# Shaping a minibinder against the editing domain of a threonyl-tRNA synthetase

The starting design is a 65-residue minibinder that lays one of its strands alongside a strand of its target, a bacterial protein containing a threonyl-tRNA synthetase editing domain.

Target sequence: MYPLKLLTFLAERFFWEPFSQTLEDAIEMPAADGAEDAVVVFFQIEAKDQQEDVRPKVFKKTLKHIKWLANKKEFNNIVLHSFAHLGGENADSAFAEAFFLELKERLERTGYVVKHTPFGWFSSWELKVYGESLAKVWKDF

Starting design: MVKVTLDPIPRLEITVGPDATLDVVKANNNLIVFLAKEPGRSWLVYLYKDEDGEWRLKREELPPQ

The predicted pose of the binder on its target:
Amino acid sequence: MYPLKLLTFLAERFFWEPFSQTLEDAIEMPAADGAEDAVVVFFQIEAKDQQEDVRPKVFKKTLKHIKWLANKKEFNNIVLHSFAHLGGENADSAFAEAFFLELKERLERTGYVVKHTPFGWFSSWELKVYGESLAKVWKDF
Amino acid sequence: MVKVTLDPIPRLEITVGPDATLDVVKANNNLIVFLAKEPGRSWLVYLYKDEDGEWRLKREELPPQ
Repeated sequence: MYPLKLLTFLAERFFWEPFSQTLEDAIEMPAADGAEDAVVVFFQIEAKDQQEDVRPKVFKKTLKHIKWLANKKEFNNIVLHSFAHLGGENADSAFAEAFFLELKERLERTGYVVKHTPFGWFSSWELKVYGESLAKVWKDF
Repeated sequence: MVKVTLDPIPRLEITVGPDATLDVVKANNNLIVFLAKEPGRSWLVYLYKDEDGEWRLKREELPPQ
């Protein structure tokens, strides 16, 4: 059973601007950033994904799905967006961050340009999605 | 402020400003439901496929908590 919920968009553009940190430590605010012609992945890593026998399967399926969609539309830009408000019980923040960073590294190894919204910050954001038939894809593992 | 629109091209545009959140509370191949929150207001935003396979948009305001 693989409860990771993954909603992907084929985006004309996705831009974000951090405005308030969620962590107690004082750190510099990350710069606003964004991407055009990108696969934008909205997902929540749930507490059950932390189980040793679950994480490798969820990771592999997530990676495969993102690559499939990006290749099908010949997009080279990927944005990973994690937020705690998708539903279900959230994973530990350190686990979630490690999952995203490993996913980013594996995608970059394949040749994609990968960004993520900043960990530890609330951000405003805007998303424009293409109107094509595959532009909005839900995947539940 | 939360703004969600469906336009011919682009078909879907979402903006989430400061002091607002937008959560995905349900999704499948035919339906996406967001929970939008702003100070003092919350509502559900439904993106759904009609019987012709075209995405449509509907909103439902929730009672105050």

In the binder's second strand, L12, I14 and V16 form backbone hydrogen bonds with target V129, L127 and W125, respectively. The third strand widens the interface: binder L22 rests on target W125, binder D23 hydrogen-bonds to target H85, and binder V24 lies against target L7 and F83.

All structures here are predicted, and every change in binding is a computational model's judgment of them, not a measurement. Each mutant is built from, and compared with, the best design so far, called the reference.

## 1. L12→F

What happens when an aromatic ring replaces a leucine in the binder's pairing strand? With L12→F, the mutant is about as likely to bind as the reference, by the model, and the leucine stays.

Binder L12 pairs with the backbone of target V129 and nestles against target V129 and K136. Phenylalanine preserves the hydrophobic character, but the mutant's placement on the target is too uncertain to say what the ring touches.

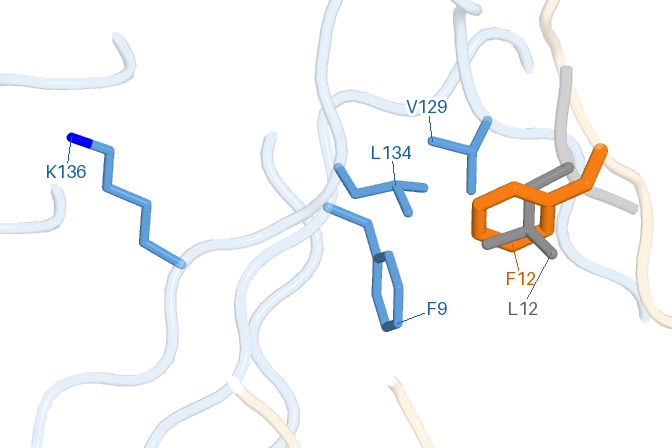
L12→F is shown with the old side chain in gray, the new one in orange, and target F9, V129, L134 and K136 in blue. Dashes in these pictures mark polar contacts in a single prediction; the description keeps to bonds found in a majority of the models.

## 2. E13→F

How does the same ring fare one position along, in place of a glutamate? The E13→F mutant is expected to be a stronger binder and becomes the reference.

Binder E13 forms a salt bridge with target R13 and touches target K128. The phenylalanine gives up the bridge and lies across target E126 and K128, whose long side chains offer nonpolar surface below their charged tips. Covering that surface may be worth more than the ion pair. Elsewhere, binder P10 gains a backbone hydrogen bond with target G131, and binder W55 reaches target L134.

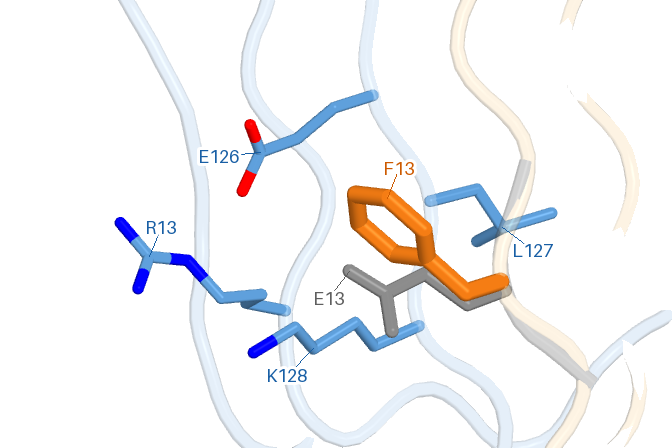
E13→F is shown with target R13, E126, L127 and K128.

## 3. P10→M

What does a long, flexible side chain do at the start of the second strand? By the model, P10→M makes the design far less likely to bind, so it is dropped.

In the reference, binder P10 makes a backbone hydrogen bond with target G131. The mutant cannot be placed reliably, so contacts do not explain the loss. Methionine may simply be too bulky here.

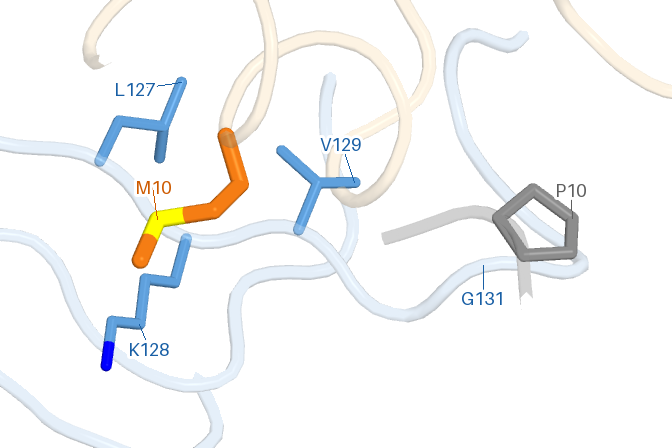
P10→M is laid onto the earlier design's pose, near target L127, K128, V129 and G131.

## 4. F13→L

Does it matter whether binder position 13 is aromatic or aliphatic? F13→L leaves the expected binding strength about unchanged, and the reference keeps its phenylalanine.

Leucine covers the same target residues, E126 and K128, which suggests that either kind of nonpolar side chain can do this job. The backbone bond between binder P10 and target G131 disappears with no evident cost.

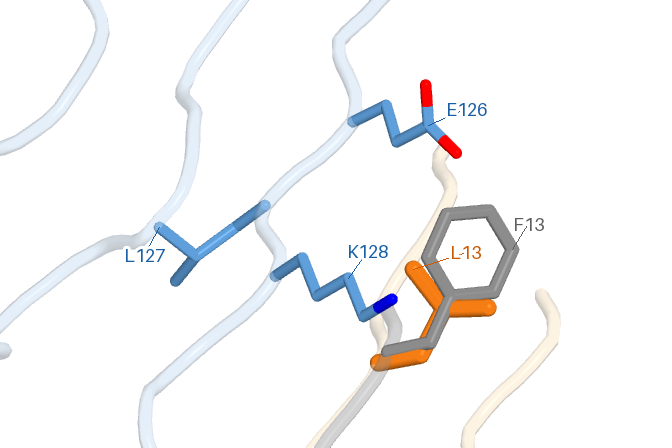
F13→L appears beside target E126, L127 and K128.

## 5. F13→H

And if the ring at this position is polar? F13→H gives a design that the model finds more likely to bind, and it is carried forward.

Like phenylalanine, histidine lies against target E126 and K128, but it also hydrogen-bonds to that glutamate. Combining a flat surface with a polar partner plausibly suits these charged residues better than packing alone. Here too, binder P10 loses its backbone bond with target G131.

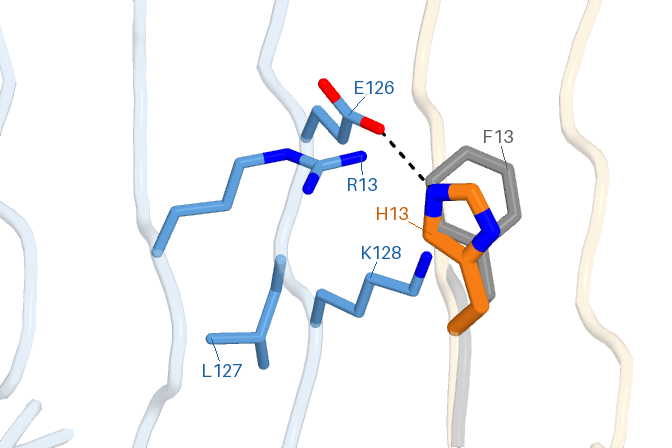
F13→H is drawn with target R13, E126, L127 and K128.

## 6. R11→G

What follows from removing the side chain at binder position 11, early in the second strand? The R11→G mutant is expected to be a much weaker binder and is set aside.

In the current reference, binder R11 makes a backbone hydrogen bond with target V129 and leans on target G131 and L134. No dependable pose emerges for the mutant. Glycine offers little to pack with and tends to loosen strands, and either effect could contribute.

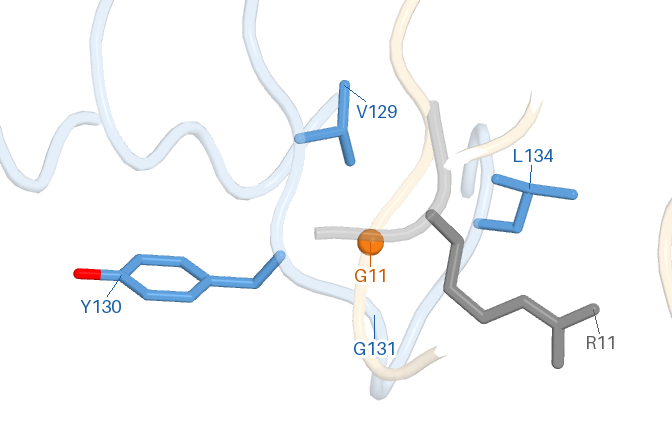
R11→G is overlaid on the earlier design's pose, with target V129, Y130, G131 and L134.

## 7. R11→L

How does a hydrophobic side chain compare at the same place? With R11→L, the design is less likely to bind, by the model, so arginine remains.

Leucine only grazes target V129, Y130 and G131, without the arginine's backbone bond or its packing against target L134. The penalty is smaller than for glycine, suggesting that having a side chain helps, but that a short, branched, nonpolar one fits poorly.

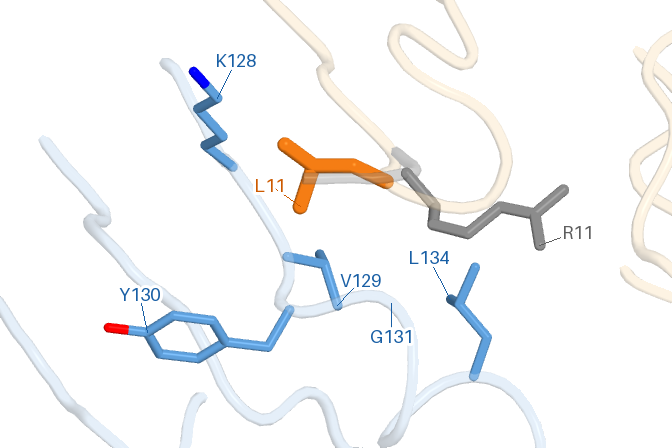
R11→L is shown among target K128, V129, Y130, G131 and L134.

## 8. P10→G

What if the rigid proline that opens the second strand becomes the most flexible residue? P10→G is expected to yield a stronger binder, and this mutant takes over as the reference.

The proline, which by now rests against target K128, gives way to a glycine whose backbone hydrogen-bonds to target K136. Binder L47 also gains contact with that lysine. Not every shift looks helpful: binder R11 comes close to the like charge of target K128, and binder L12 loses contact with target F9. Taken with the methionine result, this suggests that small size and backbone freedom matter more than merely removing proline.

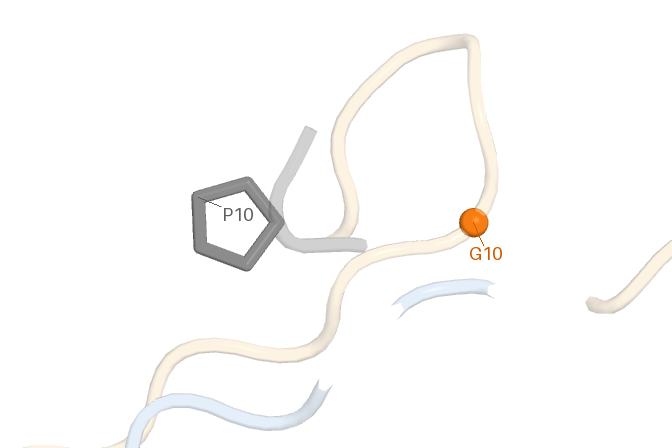
P10→G is shown with the old binder laid onto the new pose and no target residue close enough to draw.

## 9. P18→Q and A27→G

What comes of changing a binder loop and the third strand together? By the model, the mutant with P18→Q and A27→G is more likely to bind, and both substitutions are kept.

In the loop, glutamine retains the proline's contact with target F19 but not with target S124. In the strand, glycine preserves the alanine's backbone hydrogen bond to target W138. Binder V24 now touches that tryptophan too, while binder L12 and L47 lose contact with target K136. Closer packing around the tryptophan could explain the gain, but neither substitution is tested alone, so neither can take the credit.

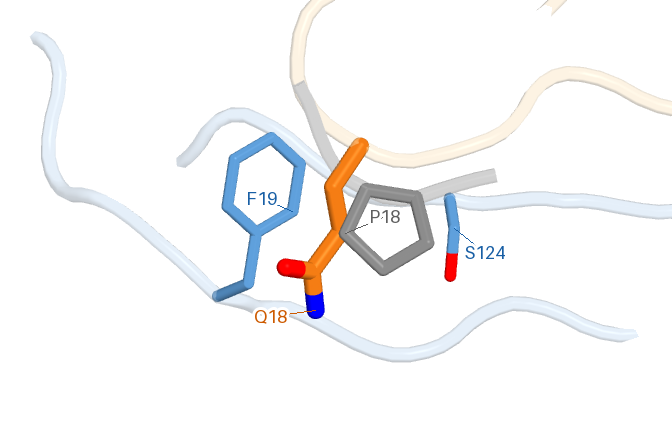
P18→Q is shown with target F19 and S124.

## 10. D19→N

Does the negative charge at binder loop position 19 make a difference? The D19→N mutant is expected to bind about as strongly as the reference and is not adopted.

Neither the aspartate nor its neutral counterpart keeps a consistent contact with the target, which probably accounts for the indifference.

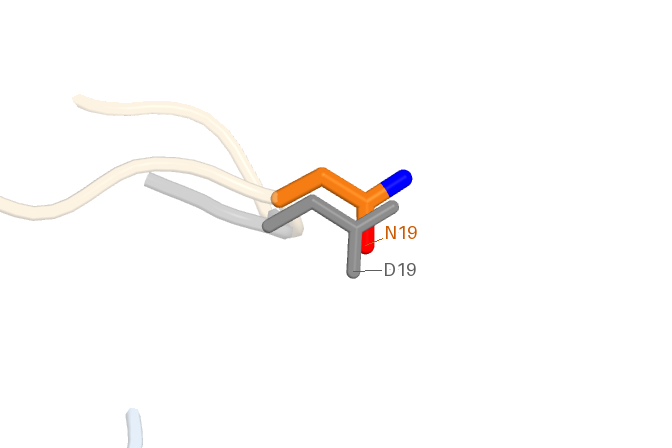
D19→N is shown with no target residue near enough to be drawn.

## 11. L12→K

How does the pairing strand respond to a positive charge at position 12? L12→K is expected to produce a far weaker binder, and the reference is unchanged.

Lysine keeps the backbone bond with target V129 but loses the leucine's packing against it. The hydrogen bond from binder G10 to target K136 also goes. A likely reading is that a charged group is a poor neighbor for the target's nonpolar valine, even with the strand pairing intact.

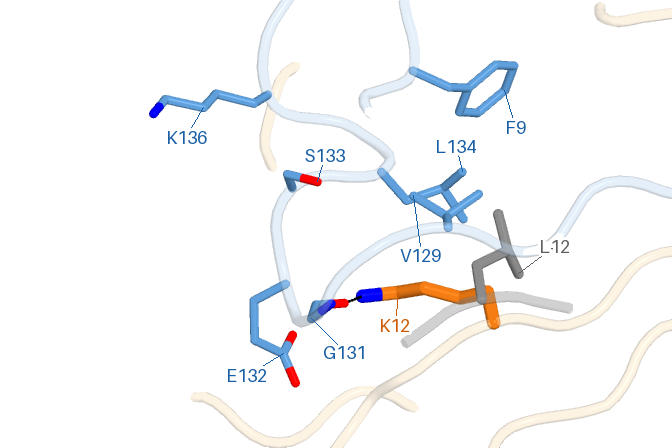
L12→K is drawn with nearby target residues including F9, V129, L134 and K136.

## 12. D23→E

What is the effect of lengthening an acidic side chain in the third strand by one carbon? D23→E leaves the design about equally likely to bind, by the model, so aspartate stays.

Binder D23 hydrogen-bonds to target H85 and sits against it, whereas glutamate merely brushes target F83. Since the histidine contact is lost so cheaply, it seems not to be a main anchor.

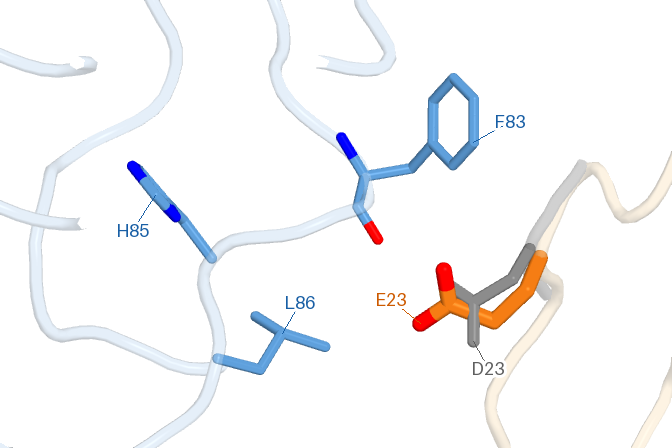
D23→E appears with target F83, H85 and L86.

## 13. Q18→E

What happens when the glutamine in the binder's loop acquires a negative charge? With Q18→E, the expected binding is essentially the same, and the reference keeps glutamine.

The two side chains are nearly identical in shape, and both rest on target F19. That contact apparently depends little on the charge at the tip.

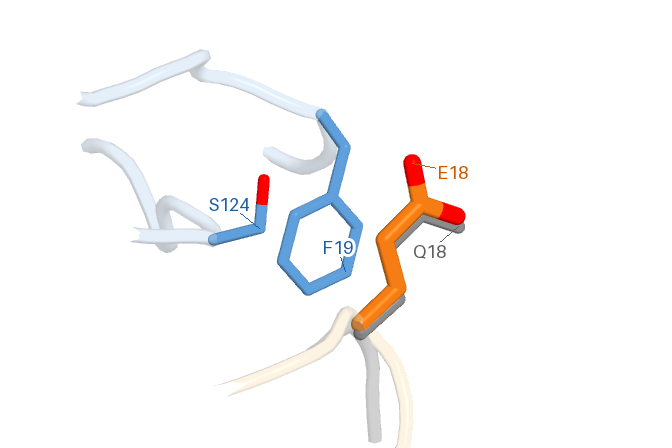
Q18→E is shown beside target F19 and S124.

## 14. I9→L and R11→Q

How does the design fare with one substitution just before the second strand and another within it? The model finds the I9→L and R11→Q mutant about as likely to bind as the reference, and neither substitution is carried forward.

Binder position 9 only skims target G131 with either side chain. Binder R11 now lies against target Y130, and glutamine keeps that contact while adding target K128. Binder L12 also regains target K136. Set beside glycine and leucine at position 11, glutamine suggests that a long polar side chain can serve without a charge, though the paired substitutions could mask each other.

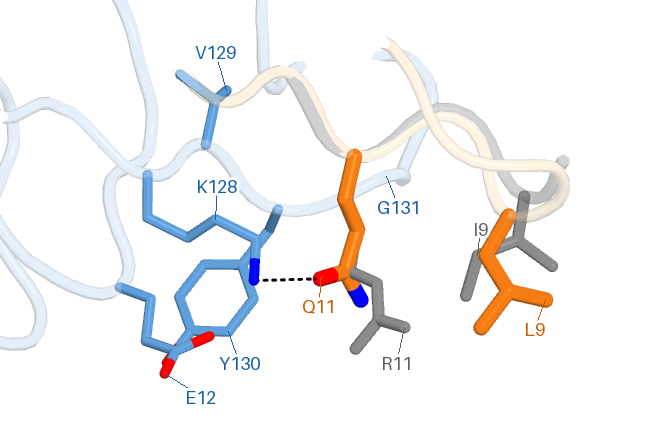
R11→Q and I9→L are shown with target E12, K128, V129, Y130 and G131.

## 15. L12→D

What about a negative charge at binder position 12? By the model, L12→D makes binding far less likely, and leucine is retained.

Aspartate keeps both the backbone bond and the contact with target V129, and even adds a salt bridge with target K136. Binder G10, however, loses its hydrogen bond to that lysine, as it does in the L12→K mutant. With both charges faring badly and phenylalanine tolerated, the position appears to need a hydrophobic residue. A salt bridge may not repay the cost of stripping water from a charged group.

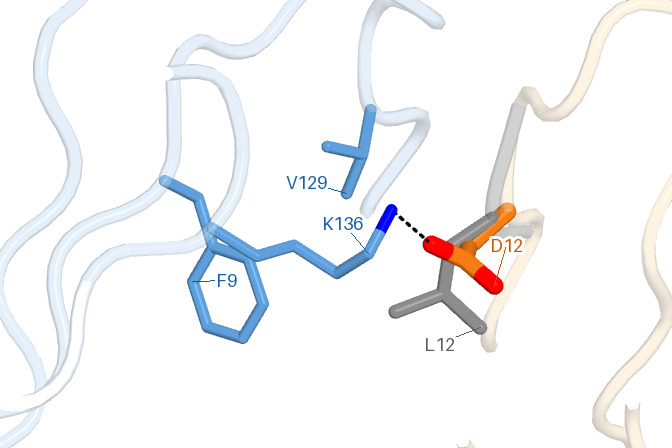
L12→D is drawn with target F9, V129 and K136.

## 16. T15→I

What changes when a threonine in the pairing strand becomes fully nonpolar? The T15→I mutant is expected to be a binder of similar strength, so threonine stays.

Both side chains touch target E126, and both are β-branched, a shape that suits strands. The threonine's hydroxyl group therefore seems dispensable.

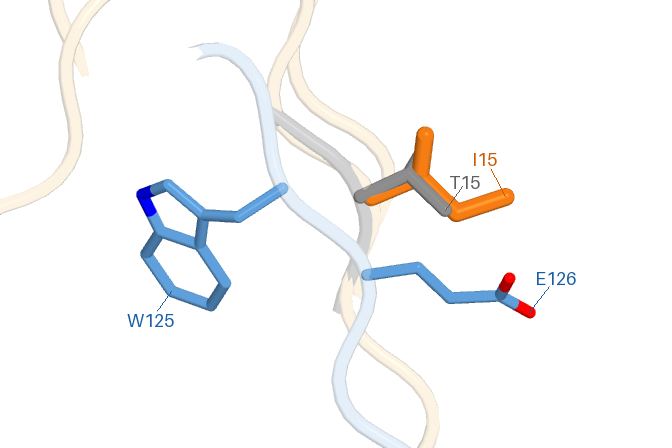
T15→I is shown with target W125 and E126.

## The final design and what the target wants

The best design overall is the mutant from trial 9, which differs from the start by P10→G, E13→H, P18→Q and A27→G. It is expected to be a far stronger binder than the starting design, and its interface is predicted with confidence.

Final design: MVKVTLDPIGRLHITVGQDATLDVVKGNNNLIVFLAKEPGRSWLVYLYKDEDGEWRLKREELPPQ

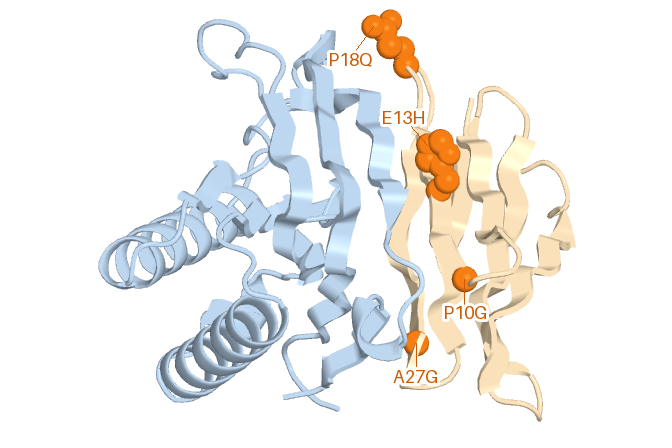
The whole final complex is shown with the target in pale blue, the binder in pale orange, and the side chains that differ from the start as orange spheres.

The predictions favor a binder strand that pairs with target W125, L127 and V129 and covers them with hydrophobic side chains, here binder V16, I14 and L12. Of these, only position 12 is varied, and it accepts leucine or, with an uncertain pose, phenylalanine. On the strand's other face, histidine does best at position 13, where it both covers target E126 and K128 and hydrogen-bonds to the glutamate. Glycine is preferred at position 10, its backbone reaching target K136, and a long polar side chain seems to suit position 11.

A further nonpolar patch, never varied here, places binder L22 on target W125, binder V24 on target L7, F83 and W138, and binder I32 on target L7. Binder Q18 and G27 are favored as a pair, while conservative substitutions at binder positions 15, 18, 19 and 23 make little difference.

The predictions argue against either charge at binder position 12, methionine at 10, and glycine or, less severely, leucine at 11. They also caution against choosing a residue for its salt bridge alone: at both positions 12 and 13, uncharged side chains that pack against the target are favored over an acidic one that forms an ion pair.